# Designing a minibinder against a bacteriophage protein

A phenylalanine on one strand of the target, a phage protein, is the landmark of this binding site: side chains from two helices and a loop of an 84-residue minibinder gather around it. All structures and binding effects here are computed predictions and should not be taken as laboratory results.

Target sequence: MHLKLNDEDLNYLVNISKEILEQYNIKLDETCKGDINITSCNSEYFFTLSYFLKPGKATINFRECRYNYSLLRLNLNDGFHKNSNNEKIRGNRINIFSENEFIQKADGATHMKAYPLPYNIFDDSSDFVKQLFTLLEYTKTNHNDNIKIETNLFMSW

Starting binder: MVIDLIKLSREEKYELRVSLHRRYKGKSFKDFKKIIEAEVFGGSLRSLKKEERRAAVSFLHEFYKLLNKERNGFSFDDDDDDDD

The two are predicted to dock like this:
């Protein structure tokens, strides 16, 4: 079993300029989920940001669309990920694409290494909206005001 | 645009994606992007004006989901996080 992307591809894909062209309305109810389409500014690469939010947990998964590999995944919960060195990363964490994890786990599927928050620009926060926009910043994604977070009705005048 | 994606219904766009996928079965992701740019958009994705580019980007994203469904049993959401 062979990965079709490597760590150099990860670094490139995470760091090229990207944009969101379609409009999205995220309603912060009890449970919400959705997909946000992202494209590189040169229009050559395509990504899907998938989110799932329910009481007490949130997941934000950034995938490239050619092979559908997860490149980055934020897990905001009290669960864990076991890295190939047998270390369990419990609590709020970011999973990052890793060739070494794929080789060492040797299960034909696992390809991410977990790191505890805080990590880089990601604070140790369970705030879904904060982490969503931090992930967009980390991936060099201009959202162009196309993501609207639905708020309390008392704020609409 | 050769085909006006803004005017097509959701069902018509789906049928177009299925027909392109069947007609050019076996082509790479890169080849399909070029085919769709030529036959649907009438030019590169970058050359489209804002409203058309938005529709074209949406069309391509949905097409890539179709390709991935056919080609890949790889699960992306099940990796490890729900055990505890």

That phenylalanine is target F46, initially met by binder K33, L45, L60, H61 and Y64. The binder's third helix supplies much of the interface, and its acidic tail reaches target R73 and R93. Each trial mutates the parent, meaning the best design so far, and is compared with it.

## Trial 1: R54S, F74M, F76M

This variant may well bind less tightly than the parent, by prediction, and is set aside. R54, in helix 3, lies against target L21 and E22, whereas the short serine only hydrogen-bonds to the L21 backbone. In the tail, M74 loses a faint contact with target N68, and M76 moves from target Y69 to R63. Any of these changes could be responsible.

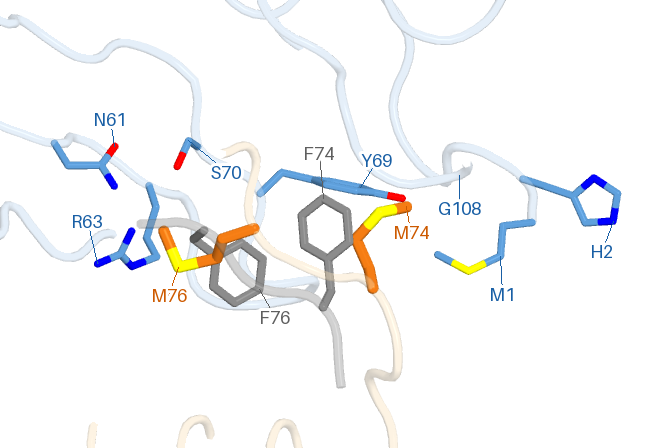
F74M and F76M near target R63 and Y69, with old side chains gray, new ones orange and target residues blue. Here and below, any dashes link polar atoms that lie close in one sampled model; the text follows the consensus of the predictions, so the two can differ.

## Trial 2: R53K

If R53K is applied, predicted binding goes up. The arginine, in helix 3, only grazes target E19 and L21. Lysine forms a salt bridge with E19 and a hydrogen bond to target S43, although binder D81 loses its bridge to target R73. The charge is unchanged, so the gain probably comes from placing it better. R53K joins the parent.

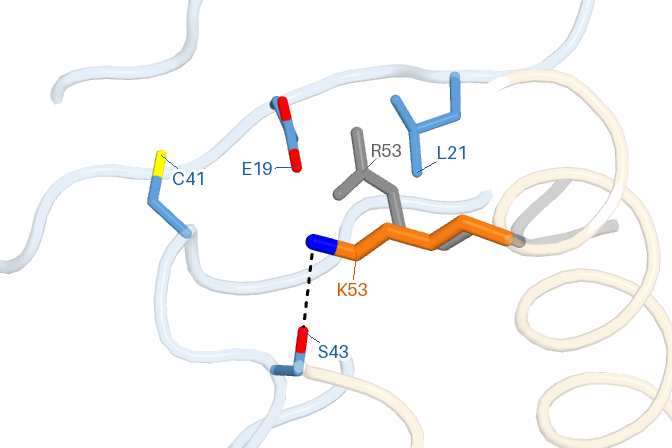
R53K with target E19, L21 and S43.

## Trial 3: K65I, F76Y, D78P

Together, these mutations appear to disfavor binding in the model and are dropped. Isoleucine in helix 3 touches target C65 but cannot keep the lysine's salt bridge to target D35. In the tail, Y76 leaves target Y69, and both it and P78 only brush target A109. The binder also settles differently, with K33 losing target F46, so no single cause stands out.

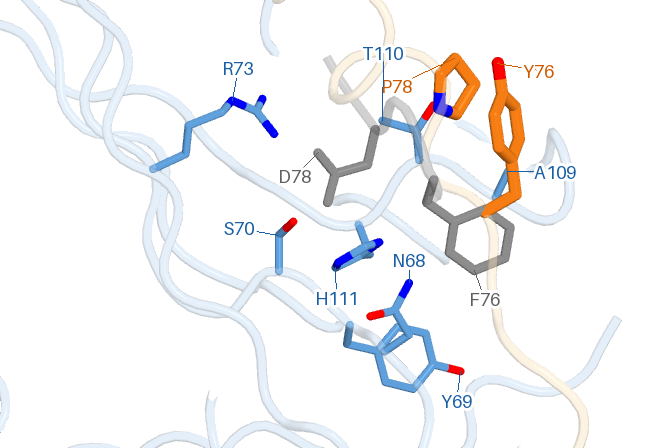
F76Y and D78P near target Y69, R73, A109 and T110.

## Trial 4: R54N

Once R54N is made, the binder is expected to grip more loosely, so R54 stays. Asparagine hardly reaches target L21 and loses E22. Arginine likely suits this spot because its long stem can lie along the leucine while its charge sits near the glutamate, which also fits the serine result in trial 1.

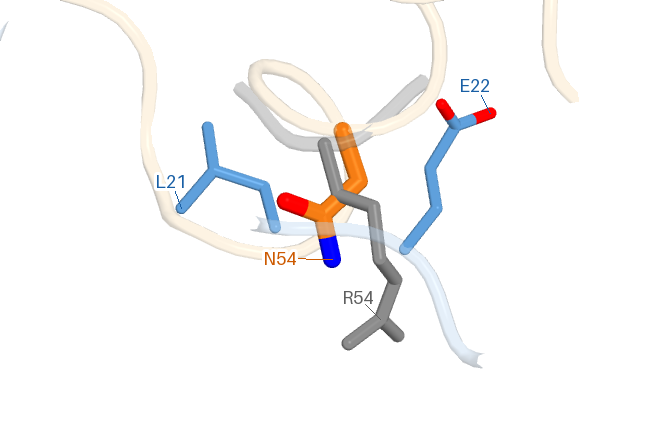
R54N beside target L21 and E22.

## Trial 5: L45H, D80Y, D84T

This variant is predicted to bind far less tightly and is discarded. In the loop before helix 3, H45 hydrogen-bonds to the target S43 backbone but gives up the leucine's contact with target F46. Tail residue Y80 engages target F80, which T84 brushes. Meanwhile the binder repositions, K33 loses target F46, and H61 loses its bond to the target I38 backbone. The new tail contacts seem not to repay these central losses.

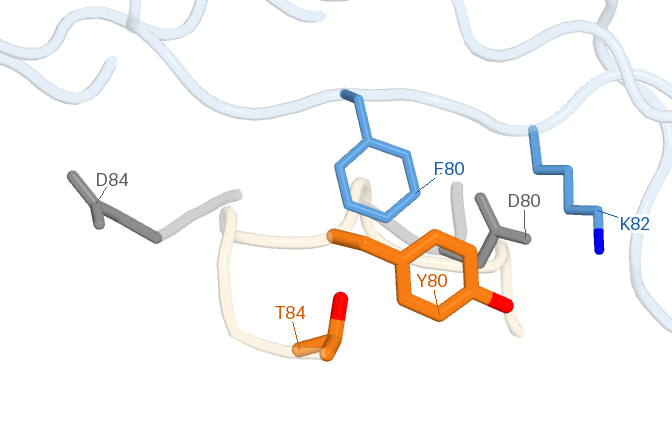
D80Y and D84T near target F80 and K82, with the old binder laid onto the new pose.

## Trial 6: F76H

If F76H is applied, computed binding stays about flat, and the parent is retained. Histidine leaves target Y69 for a light touch on A109, and binder S58 loses some contact with target E22. The phenylalanine's contact with Y69 therefore seems dispensable.

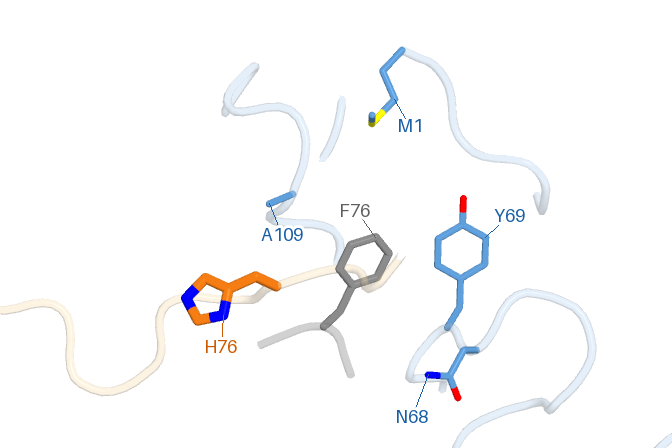
F76H near target Y69 and A109.

## Trial 7: K65E, S75P, D79E

As a set, these mutations appear roughly neutral for predicted binding and are not kept. Reversing the charge at binder position 65 trades a salt bridge with target D35 for one with target R63, which P75 also touches. E79 loses the aspartate's bridge to target R73, while binder N72 and D81 gain hydrogen bonds to the target backbone. Gains and losses may simply cancel.

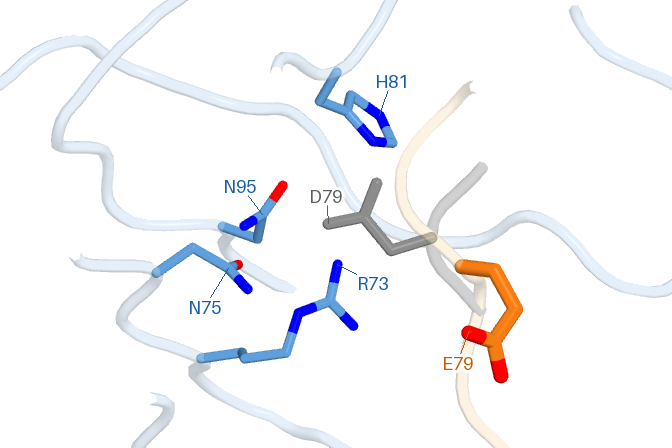
D79E near target R73, N75 and H81.

## Trial 8: D83N

Once D83N is made, the modelled grip is about as tight as before, so the parent stands. D83, near the tail's end, has no lasting partner, and asparagine only skims target F80. Binder D77 and D84 gain salt bridges to target R73 and K88 without clear benefit, suggesting a tail with several comparable arrangements.

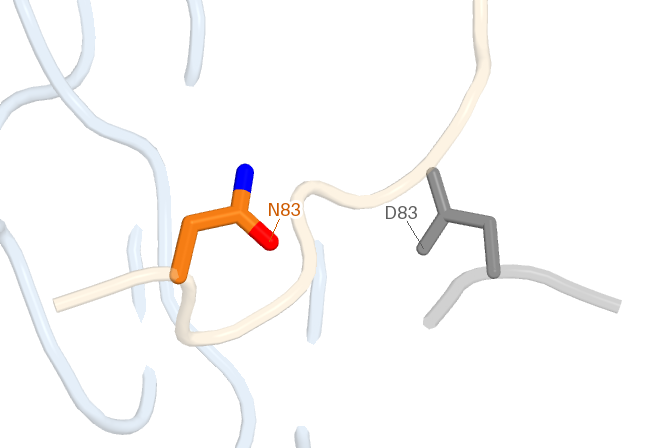
D83N with the old binder laid onto the new pose and no target residue close enough to draw.

## Trial 9: K53N, S58D, D83E

This variant may well bind far less tightly, according to the prediction, and is dropped. It cannot be placed reliably on the target, so its contacts are unknown. K53N removes the charge that pairs with target E19, and S58D puts an acid where serine hydrogen-bonds to target E22. Both are plausible causes on this acidic patch, but neither is separated from the other or from D83E in the tail.

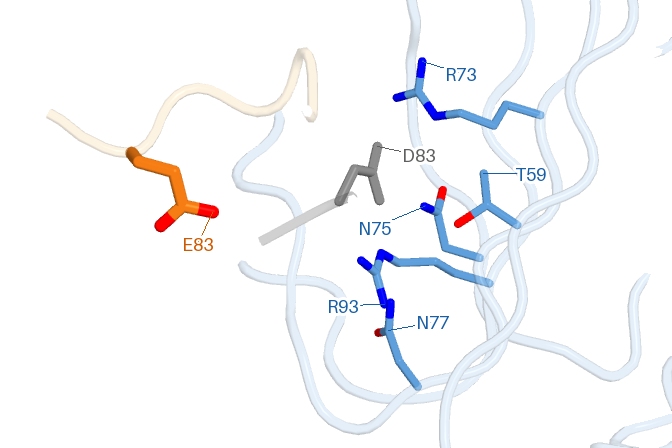
D83E near target R73, N77 and R93, with the variant laid onto the parent's pose.

## Trial 10: S28T

If S28T is applied, binding is expected to stay about level, and the mutation is not adopted. Neither side chain at this loop position holds on to the target, so an extra methyl group presumably matters little, although binder S58 again loses some contact with target E22.

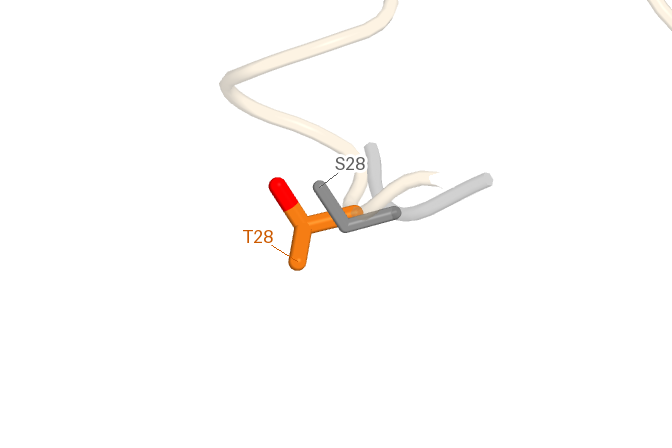
S28T, with no target residue close enough to draw.

## Trial 11: R46S, V57A, F76L

Together, these mutations appear to favor binding in the model, and all pass into the parent. Loop residue S46 grazes target N42 and S43, as the arginine did. In helix 3, A57 touches target L21 and T39 more lightly than valine and brushes F46, while L76 only skims target N68, Y69 and S70. These lighter contacts do not explain the gain.

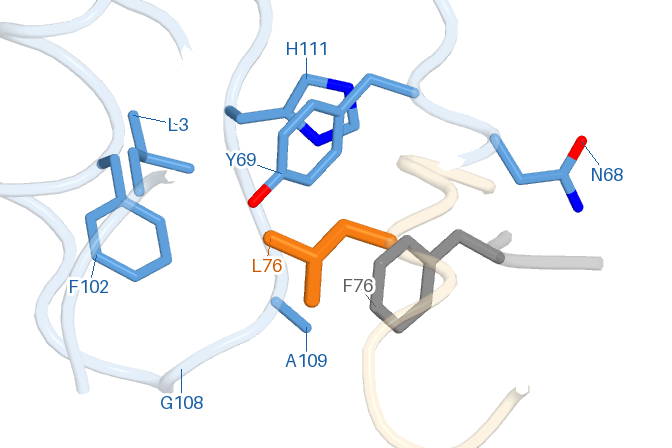
F76L near target N68, Y69 and A109.

## Trial 12: A57K, L76I, D81L

Once these mutations are made, the predicted grip is far looser, and the variant is discarded. No dependable binding arrangement emerges. Lysine may be too long and charged for the space A57 occupies beside target L21, T39 and F46. However, D81L also removes a side chain that hydrogen-bonds to target N77, and L76I changes the branching near target Y69, so the cause remains open.

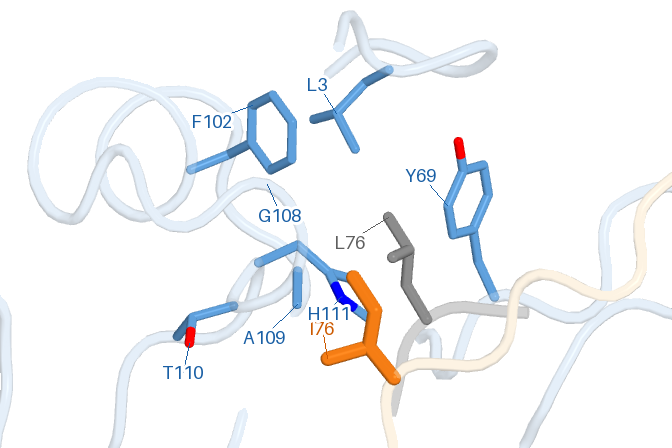
L76I near target Y69, F102 and A109.

## Trial 13: L45S

Taken alone, L45S is predicted to make binding far weaker, so L45 stays. Leucine rests against target S43 and F46, whereas serine retains only a trace of the S43 contact. New tail bonds to target R73, H111 and M112 do not compensate. Histidine also lost F46 in trial 5, suggesting that this ring needs a nonpolar partner here.

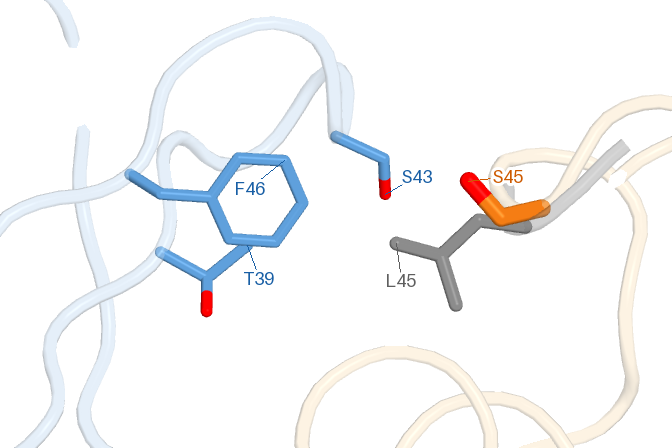
L45S beside target T39, S43 and F46.

## Trial 14: L60I

If L60I is applied, computed binding goes down, and L60 is retained. Both isomers touch target F46 from helix 3, and binder Y64 even gains target R66, so the contacts do not account for the loss. Isoleucine branches nearer the backbone and may suit the helix or the ring less well.

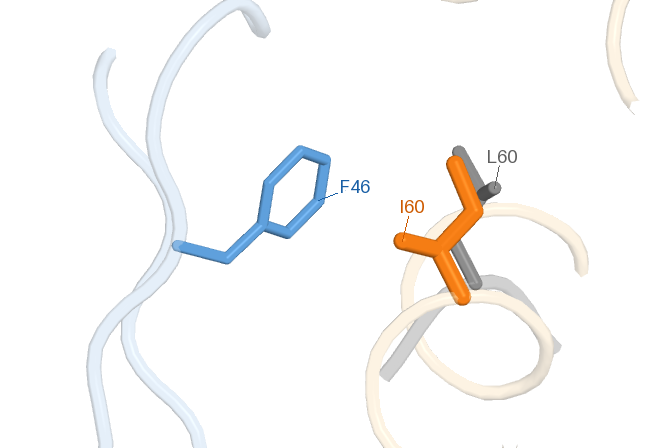
L60I against target F46.

## Trial 15: F29P, K65R, F74P

In combination, these mutations appear to favor predicted binding and are carried forward. P29, in helix 2, keeps the contact with target R66 and adds Y67. R65 hydrogen-bonds to target N37, which this parent's lysine only grazes, and P74 sits more firmly against target Y69. Binder H61 exchanges a hydrogen bond with target T39 for one with the F47 backbone. Proline rings often pair well with tyrosines, but no mutation can be credited individually.

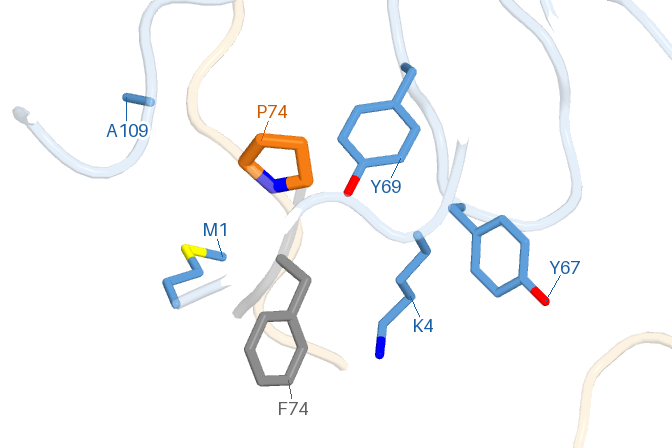
F74P near target Y67 and Y69.

## Trial 16: Y64H

Once Y64H is made, the binder is expected to grip far more loosely, so Y64 stays. Histidine still meets target F46 and C65 from helix 3, while binder P29 loses target Y67 and K53 gains target L21. These small changes hardly explain so large a drop. The smaller, more polar ring may cover this nonpolar patch less well.

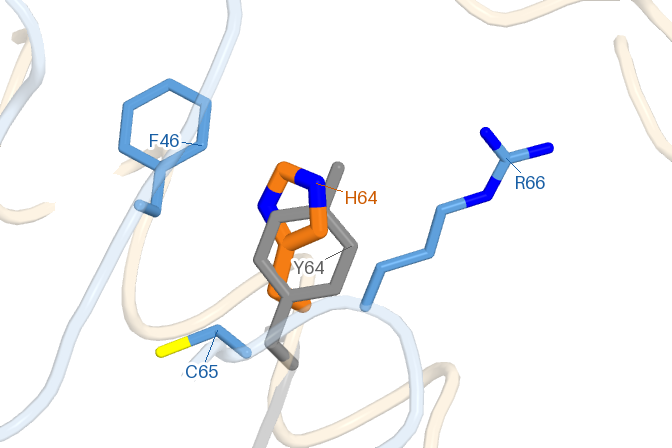
Y64H beside target F46, C65 and R66.

## What the predictions favor

The best design comes from trial 15 and carries F29P, R46S, R53K, V57A, K65R, F74P and F76L. It is predicted to bind far better than the starting binder, with a confidently modelled interface.

Final binder: MVIDLIKLSREEKYELRVSLHRRYKGKSPKDFKKIIEAEVFGGSLSSLKKEEKRAAASFLHEFYRLLNKERNGPSLDDDDDDDD

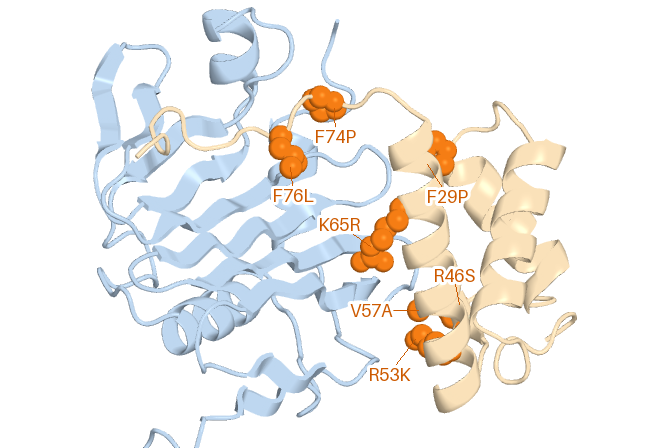
The final complex, with the target pale blue, the binder pale orange and side chains that differ from the start as orange spheres.

Above all, the predictions favor close nonpolar cover for target F46: leucine at binder positions 45 and 60 and tyrosine at 64. Binder K33 and H61 flank this center with bonds to the target backbone, and K33 also pairs with target E44. The acidic edge favors lysine at binder 53 for target E19 and a long arginine at 54 for target L21 and E22, with S58 hydrogen-bonding to E22.

Alanine at binder 57, arginine at 65 and prolines at 29 and 74 have support only in combination. The acidic tail pairs with target R73 and R93, yet tolerates the single changes at binder 76 and 83.

The predictions argue against small or polar replacements around target F46, isoleucine at binder 60, and a shortened side chain at 54. Less certainly, they discourage an acid at binder 58 and a long charged residue at 57. Extra tail contacts do not appear to make up for a weakened center.